Side-chain replacements in an antibody Fv against a halobacterial UspA domain

The starting design is an antibody Fv modelled against a UspA domain-containing protein from Halobacteria, where it lies across helices, strands and the loops that join them. All structures and binding effects described here are computed, not measured.

Target sequence: MIVAAVGESDRSEQVVAEADALADAFDEETHVVHVLSPMEARKIEQNATESSTMELDDDPDDGEGAAQKIAAAATVGSGATPVGLVGKASERIIAYADEHDARYVVVGKRKRSPTGKAVFGSVTQSVLLNADQPVLSVM

Starting design: VH: QVQLVQSGAEVKKPGASVKVSCKAFGYTSTNDAMHWVRQAPGQGLEWVGWIAIPSEGTRYAQKFQGRVTMTRDTSISTAYMELSRLRSDDTAVYYCARSNDYSYHTLYSWGQGTMVTVSS VL: DIQMTQSPSSVSASVGDRVTIACQASQYIRSLLNWYQQRPGKAPQLLIYKASNLQSGVPSRFSGSGSGTDFTLTINSLQPEDFATYYCQQYHDQPLTFGGGTKLEIK

Here is the predicted structure of the unmutated complex.
């Protein structure tokens, strides 16, 4: 299968599109993965609780649900599987890819420097350096 | 494998709503979907939509958008499909079907079906 | 939406016969196609996933083949329990779509 690692950025559609193109070429399935940090997950859960007057819950599965919802938004029109994880983004993406024997990991988050040159984000750099699979970076 | 048991048959008038339940027993994946598929008498299968596990995010076929609501109660391992503003052409058997975390859109396990009859 | 076309819509066959059912997608879907069997009065059951993989517990007389747009379900040495309706289903794109079905009847 192909791992498409997505954020909330405009590039998520491009990452999924390129992952689906690889899946087409290799007759594979696409899993769209979004990772929330523990801090982000707690903030989302806290805001939902205050809005709904529900009791605050530190259950990691609640954070994984919030992450999956973000991944699912990137799968509109695609038959890709949405996956939500909580933790350090690069570590969870690499672990997920290893666990599922991914053929490729597709990443797309790029930052622009003050000079307008494209640079890799910290998650993209760490995945490129540490993943055992081929990594495709979408600009 | 997971076993799915659905609520019993229902007879409704046009304009009413129906809520079908689907309870899961046995092994369940931590990241999959519950799909709903209907079949009008003597006709083929039609996908209604899915609800994600665990996020409870939903996707509905365009035909049902605005009339269908899919929900879950995780405490009793039960999914629900509610269809509103019923018409006679909503008469069908409604199936729940469950995927897994490897193939989200392959329907590995099916409920027995719930007949919904819409008549005046 | 991806339209799935099954042919024939019905077929009569005898026990022991070989039967072939075709499914055609309106666009390229890789091998992202499933086959379901529905016996009269019963829920559908998964037979074949991803075009050619037999689901656990499915007899080896069933086989699936094809990729791209053209797919085939074959039943070798037809048995009495195989008289049912067969549906293909694509999952390349949302929404998921099924073929119109092929009813296999006793001759």
């Amino acid at each position: 299968m192909i791992v498409a690692a997505v954020g909330e950025s405009d590039r998520s559609e491009q990452v999924v599109a390129e992952a689906d193109a690889l899946a087409d070429a290799f007759d594979e399935e696409t899993h769209v993965v979004h990772v929330l940090s523990p801090m982000e997950a707690r903030k989302i859960e806290q805001n939902a609780t205050e809005s709904s007057t529900m009791e605050l819950d530190d259950d990691p599965d609640d954070g994984e649900g919030a992450a999956q919802k973000i991944a699912a938004a990137a799968t509109v029109g695609s038959g890709a599987t949405p996956v939500g994880l909580v933790g350090k983004a690069s570590e969870r993406i690499i672990a997920y890819a290893d666990e599922h024997d991914a053929r490729y990991v597709v990443v797309g988050k790029r930052k622009r420097s003050p000079t307008g040159k494209a640079v890799f984000g910290s998650v993209t750099q760490s995945v490129l350096l540490n993943a055992d699979q081929p990594v495709l970076s979408v600009m | 494998q997971v076993q799915l048991v659905q609520s019993g048959a229902e007879v409704k008038k046009p304009g009413a709503s129906v809520k079908v339940s689907c309870k899961a027993f046995g092994y369940t994946s931590t990241n999959d979907a519950m799909h709903w598929v209907r079949q009008a008498p003597g006709q083929g299968l039609e996908w209604v939509g899915w609800i994600a596990i665990p996020s409870e995010g939903t996707r509905y076929a365009q035909k049902f958008q605005g009339r269908v609501t899919m929900t879950r109660d995780t405490s009793i391992s039960t999914a629900y499909m509610e269809l509103s503003r019923l018409r006679s052409d909503d008469t069908a058997v409604y199936y729940c079907a469950r995927s897994n975390d490897y193939s989200y859109h392959t329907l590995y396990s099916w409920g027995q079906g719930t007949m919904v009859t819409v008549s005046s | 939406d991806i339209q799935m076309t099954q042919s024939p819509s019905s077929v009569s066959a005898s026990v022991g016969d070989r039967v072939t059912i075709a499914c055609q997608a309106s666009q390229y879907i890789r091998s992202l196609l499933n086959w379901y069997q529905q016996r009269p009065g019963k829920a559908p059951q998964l037979l074949i996933y991803k075009a050619s993989n037999l689901q656990s517990g499915v007899p080896s007389r069933f086989s699936g083949s094809g990729s791209g747009t053209d797919f085939t379900l074959t039943i070798n040495s037809l048995q009495p329990e195989d008289f049912a309706t067969y549906y293909c289903q694509q999952y390349h794109d949302q929404p998921l779509t099924f073929g119109g079905g092929t009813k296999l009847e006793i001759k």

Binder residues carry the prefix H: (heavy chain) or L: (light chain), and target residues carry none. Numbering is sequential along each chain and follows no antibody scheme.

CDR-H2 rests on the target helix bearing G65, Q68 and K69, while CDR-H3 meets the strand residues H31, T81 and P82. The light chain faces an acidic stretch running from D20 to E29, and CDR-L3 also reaches the loop at S78 and G79. Each step is made on and compared with the reference, the best design so far, which is initially the starting design.

Step 1. H:Y104I, L:R30K, L:Y91R and L:H92G are made together. In the reference, H:Y104 lies against T81 and P82, and L:R30 packs against A23 and D24, forms a salt bridge with D24 and hydrogen-bonds to the D20 backbone. L:Y91 touches and hydrogen-bonds to E29, and L:H92 shares a main-chain hydrogen bond with G79. The variant ranks worse and is set aside. It has no reliable placement on the target, and the loss cannot be assigned to any one replacement.

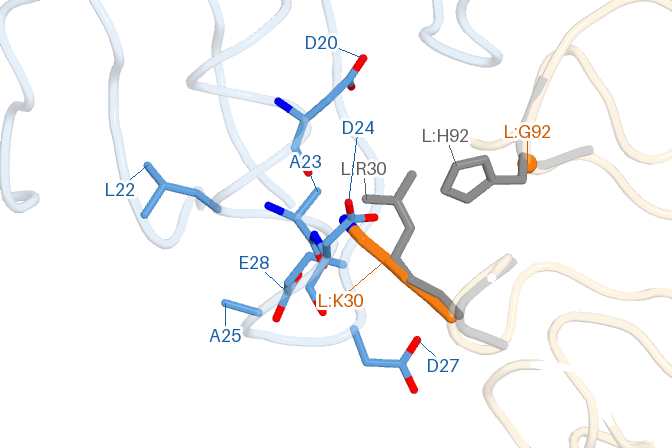
L:R30K and L:H92G are overlaid on the reference pose near D20, D24 and D27, with old side chains gray, new ones orange and target residues blue. Dashes in these pictures mark polar contacts in a single prediction; the discussion ignores those that don't recur across predictions.

Step 2. This step combines H:I53P, H:P54G, L:D93N and L:Q94N. The H:I53 backbone hydrogen-bonds to Q68, H:P54 rests on G65, L:D93 only grazes G77 and G79, and L:Q94 bonds to the S78 backbone. The combination is predicted to be deleterious and is not kept. Its contacts are uncertain, though shifting a proline and adding a flexible glycine could reshape CDR-H2.

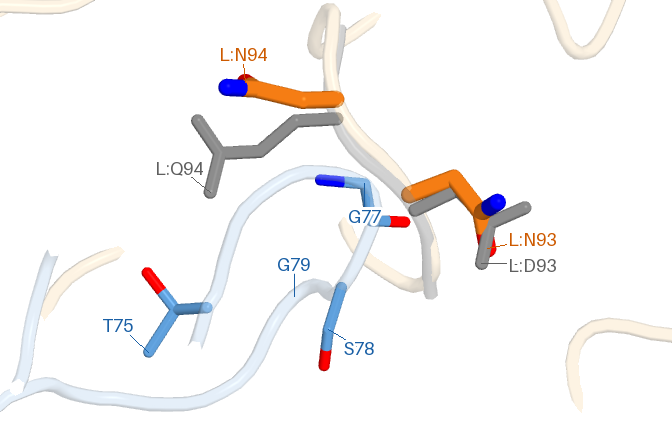
L:Q94N and L:D93N are overlaid on the reference pose beside G77, S78 and G79.

Step 3. L:R30Y puts an aromatic ring in place of the arginine that pairs with D24 and reaches the D20 backbone. It ranks worse, so the arginine stays. No dependable pose emerges, but a neutral tyrosine cannot form the salt bridge, which is a plausible cost.

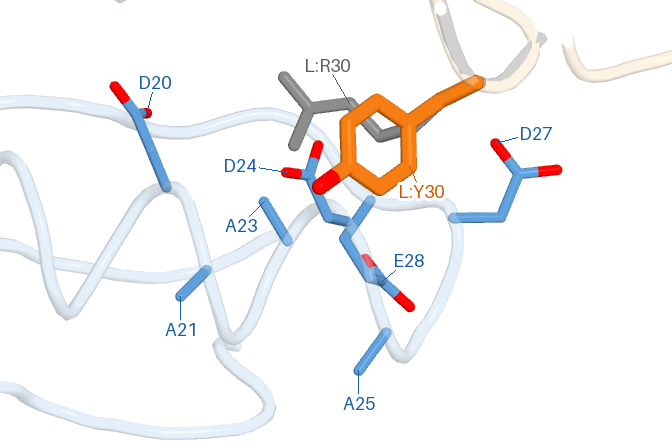
L:R30Y is superimposed on the reference pose near D20, A23 and D24.

Step 4. H:S55G removes a small side chain that nestles against G65, Q68 and K69 and hydrogen-bonds to Q68, as its backbone also does. The replacement is predicted to be deleterious and is dropped. The variant cannot be placed with confidence. Glycine presumably gives up the hydroxyl bond and some packing, and it may loosen the loop.

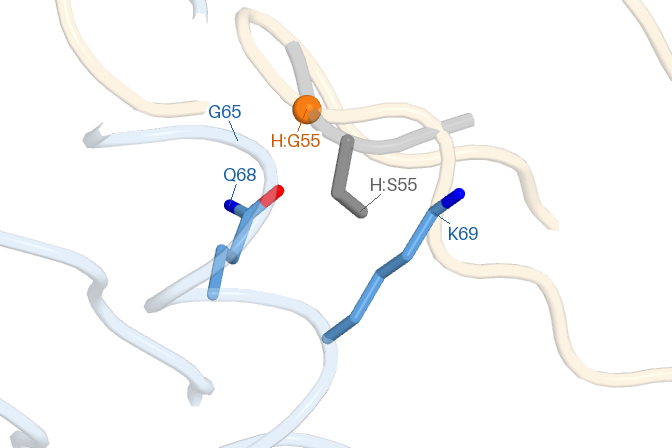
H:S55G is shown with G65, Q68 and K69.

Step 5. H:S55E exchanges the same Q68-bonded serine for a longer, acidic residue. This variant ranks worse, and serine is retained. With the bound arrangement unresolved, the reason is an inference: the results for glycine and glutamate together suggest a snug site suited to a small polar group.

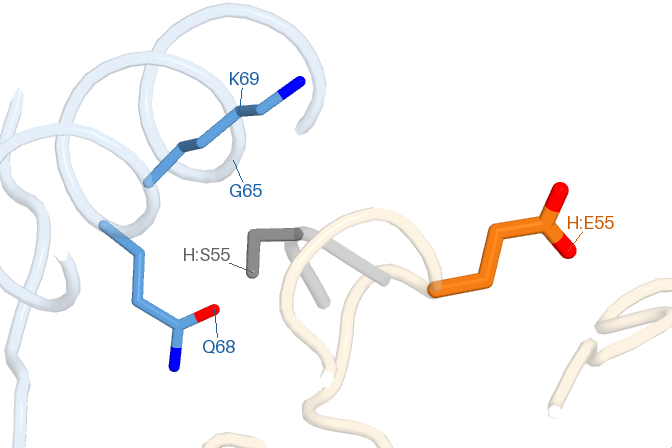
H:S55E is overlaid on the reference pose against G65, Q68 and K69.

Step 6. L:R30N places a short amide where arginine spans D20, A23 and D24. The predicted effect is deleterious, and the reference stands. The model settles on no clear pose. Asparagine can donate hydrogen bonds, but it lacks the charge and probably the reach that this position needs.

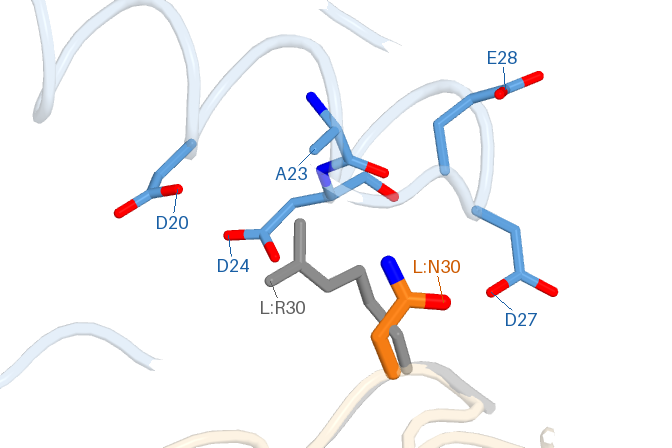
L:R30N is laid onto the reference pose beside D20, A23 and D24.

Step 7. H:Y104N replaces the ring that lies on T81 and P82. It ranks worse and is discarded. Its new contacts cannot be read reliably, but aromatic rings stack well against proline, and a small polar amide would probably leave that surface poorly covered.

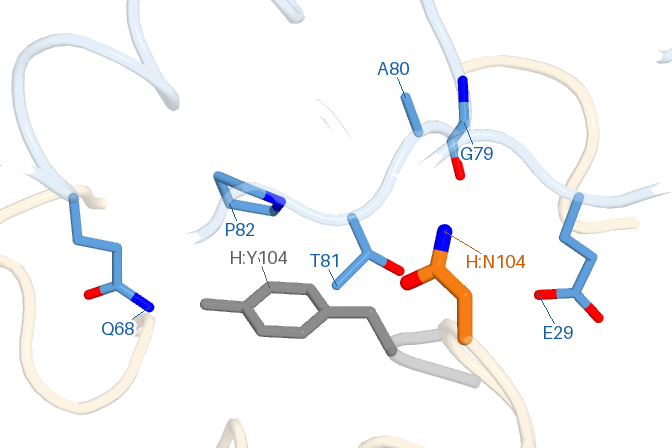
H:Y104N is overlaid on the reference pose near Q68, T81 and P82.

Step 8. L:R30H substitutes an imidazole for the guanidinium group that pairs with D24. Histidine is predicted to be deleterious and is not adopted. No trustworthy pose is available. Being shorter and mostly uncharged at neutral pH, histidine is likely a poorer partner for the carboxylate.

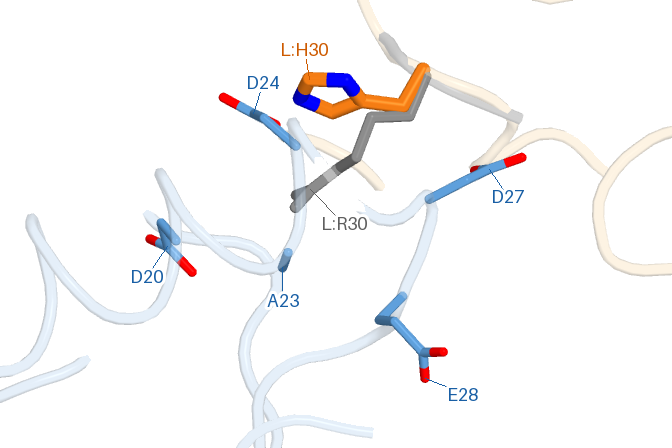
L:R30H is superimposed on the reference pose with D20, D24 and E28.

Step 9. L:R30Q offers a flexible, neutral amide in place of the arginine contacting D20, A23 and D24. The variant ranks worse, leaving the reference unchanged. Its placement is again uncertain. Glutamine reaches farther than asparagine, so the missing charge is the simplest explanation shared by the single replacements here.

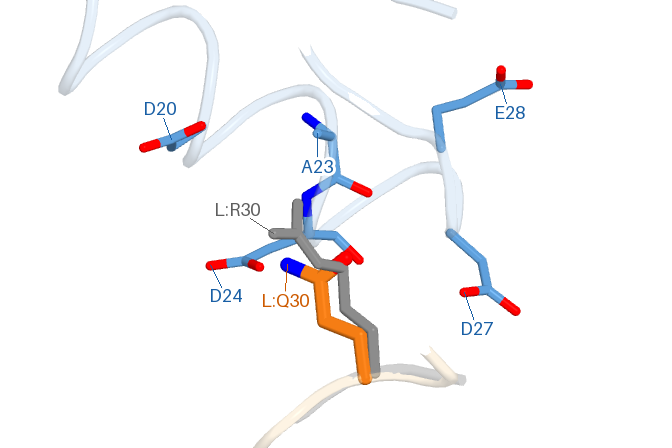
L:R30Q is overlaid on the reference pose near D20, A23 and D24.

Step 10. H:G57Y adds a large side chain at a CDR-H2 position with no consistent target contact. The variant ranks far better and becomes the reference. The tyrosine lies against K69, A72 and A73, where small alanines and the aliphatic part of lysine probably give the ring a nonpolar surface to cover. Elsewhere, L:Y28 gains a hydrogen bond to the D24 backbone, L:L32 meets E29, and L:R30 trades its bond to the D20 backbone for one to that of E28. H:R59 loses its bond to the A72 backbone.

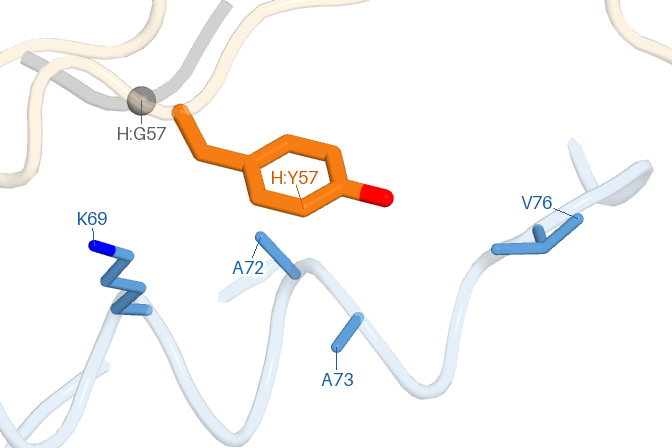
H:G57Y is shown with K69, A72, A73 and V76.

Step 11. H:I53P, now made alone, alters a residue whose backbone hydrogen-bonds to Q68. It is predicted to be strongly deleterious, and isoleucine stays. The variant has no well-defined pose. Proline lacks an amide hydrogen and restricts the main chain, so it may distort the loop that presents H:S55 and H:Y57.

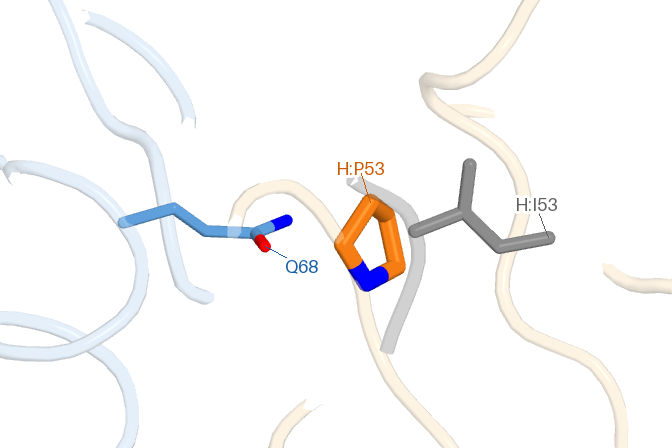
H:I53P is laid onto the reference pose beside Q68.

Step 12. L:K50D reverses the charge of a CDR-L2 residue that only brushes D27, E28 and E29 in the current reference. The variant ranks far worse and is rejected. Although no reliable complex is obtained, repulsion from these acidic residues is a likely cause, since charges interact without close packing.

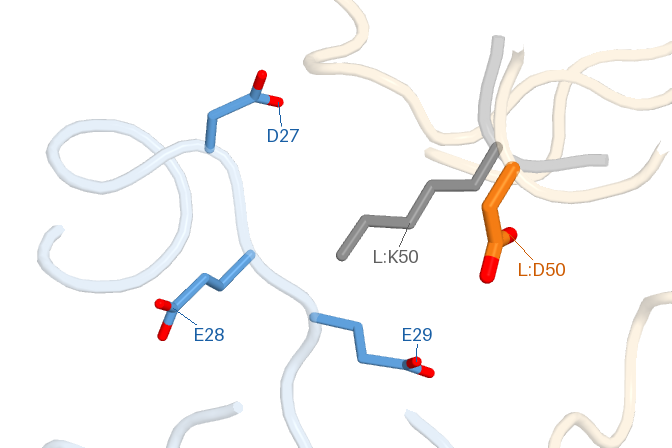
L:K50D is shown with D27, E28 and E29.

Step 13. H:P54R replaces the proline resting on G65 with a long, basic side chain. It is predicted to be beneficial and is carried forward. The arginine packs along E64 and G65, forms a salt bridge with E64 and hydrogen-bonds to the D61 backbone, while H:Y102 gains contact with H100. Hydrogen bonds to Q68 from H:N31 and from the backbones of H:I53 and H:S55 disappear, but the new charge pairing and packing apparently outweigh them.

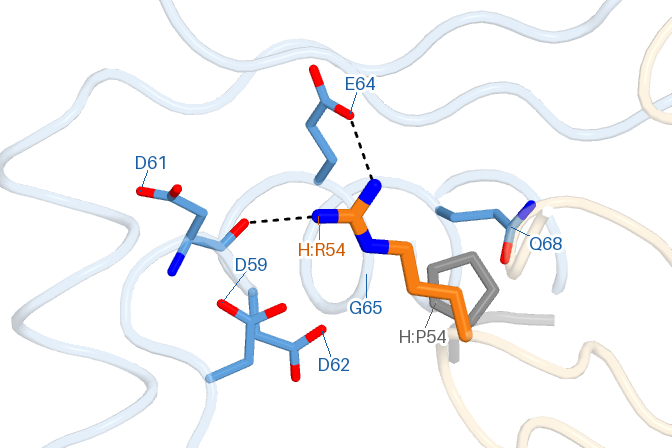
H:P54R is shown with D61, E64, G65 and Q68.

Step 14. H:Y102F removes the hydroxyl from a CDR-H3 residue that leans on H100 and bonds through its backbone to H31. The change is predicted to be neutral, and the reference keeps tyrosine. Phenylalanine preserves those contacts, adding packing against H31 and a hydrogen bond from its backbone to T81. These additions bring no evident advantage, and the hydroxyl appears dispensable.

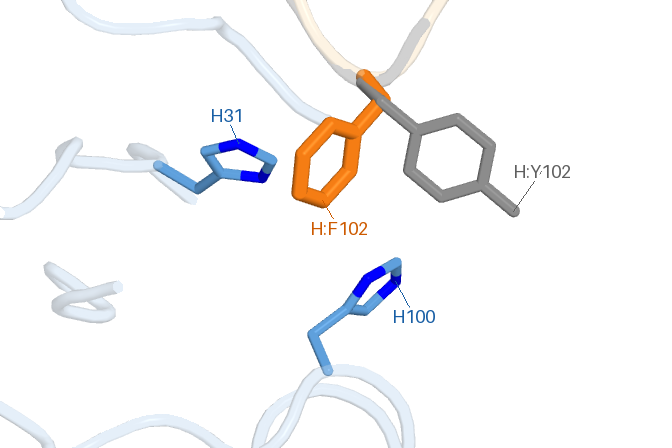
H:Y102F is shown with target residues H31 and H100.

Step 15. H:A52L, H:R54K, H:H105N and L:H92K are introduced together. Beforehand, H:A52 scarcely reaches Q68, H:R54 engages D61, E64 and G65, and H:H105 sits against G79. L:H92 hydrogen-bonds to D24 and, main chain to main chain, to G79. The variant ranks better, and all four replacements enter the reference. H:L52 packs against Q68 and P82, H:K54 forms salt bridges with D61 and E64, H:N105 adds a hydrogen bond to the G79 backbone, and L:K92 keeps only the G79 bond. H:W50 also meets P82 and H:S55 regains its backbone bond to Q68, while contacts of H:Y104 with Q68, L:R30 with D27 and L:L32 with E29 are lost. Fuller packing and better charge pairing may both contribute, but no replacement can be credited alone.

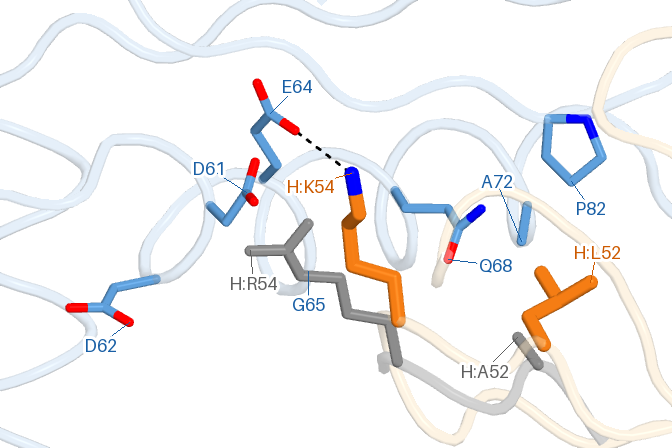
H:R54K and H:A52L are shown with D61, E64, Q68 and P82.

Step 16. L:R30Y is made in the current reference, where the arginine forms salt bridges with D20 and D24, bonds to the backbones of D20 and E28, and touches A23. The predicted effect is strongly deleterious, so arginine is retained. Tyrosine keeps only packing against D24. L:K50 gains contacts with D27 and E28, but L:Y28 loses its bond to D24, H:L52 leaves P82 and H:Y102 leaves H100. A neutral ring seemingly cannot stand in for the charged network, in agreement with step 3.

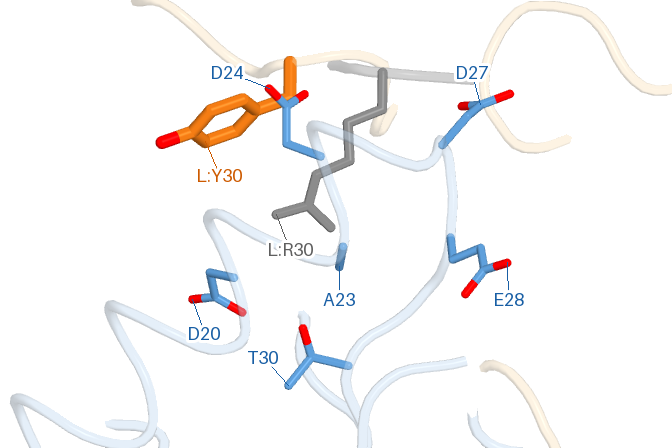
L:R30Y is shown with D20, A23, D24 and E28.

Step 17. H:Y57R exchanges the ring lying on K69 and A72 for a positively charged side chain. The variant ranks far worse and is not kept. The Fv adopts a different pose, in which the arginine forms a salt bridge with E13. Like glycine, arginine probably fails to supply the ring's packing, and K69 may also repel it.

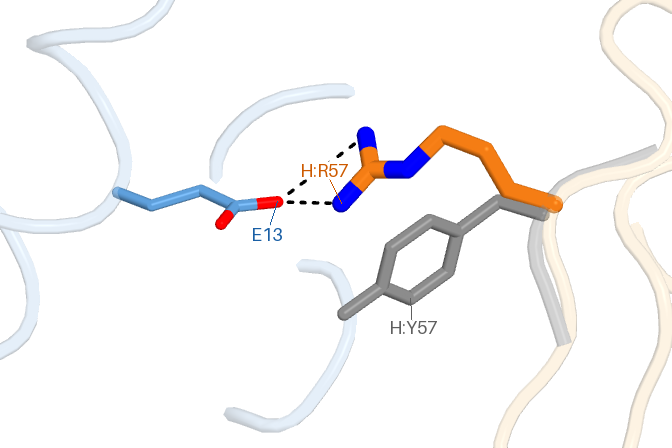
H:Y57R is shown beside E13, with the earlier binder laid onto the new pose.

The best design overall is that of step 15, which ranks far better than the start and has a confidently predicted interface. Relative to the start, it carries H:A52L, H:P54K, H:G57Y, H:H105N and L:H92K.

Final design: VH: QVQLVQSGAEVKKPGASVKVSCKAFGYTSTNDAMHWVRQAPGQGLEWVGWILIKSEYTRYAQKFQGRVTMTRDTSISTAYMELSRLRSDDTAVYYCARSNDYSYNTLYSWGQGTMVTVSS VL: DIQMTQSPSSVSASVGDRVTIACQASQYIRSLLNWYQQRPGKAPQLLIYKASNLQSGVPSRFSGSGSGTDFTLTINSLQPEDFATYYCQQYKDQPLTFGGGTKLEIK

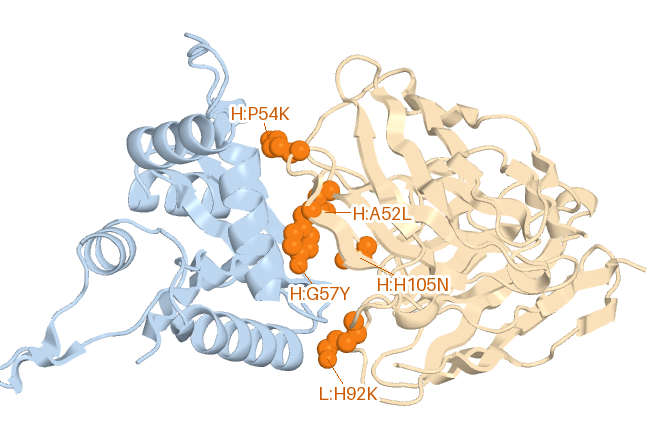
The whole final complex is shown with the target pale blue, the binder pale orange and side chains that differ from the start as orange spheres.

The predictions favor a binder that meets this target's acidic patches with positive charge and covers its nonpolar surfaces with aromatic rings. For charge, they favor arginine at L:30 facing D20 and D24, lysine at L:50 near D27, and lysine or arginine at H:54 facing D61 and E64. For packing, they favor tyrosine at H:57 against K69 and A72, tyrosine at H:104 against T81 and P82, and either tyrosine or phenylalanine at H:102. A small serine at H:55 suits the close approach to Q68. Leucine at H:52, asparagine at H:105 and lysine at L:92 are supported only as part of a group.

The changes to avoid, on these predictions, are neutral residues at L:30, an acid at L:50, proline at H:53, glycine or glutamate at H:55, and loss of the ring at H:57 or H:104.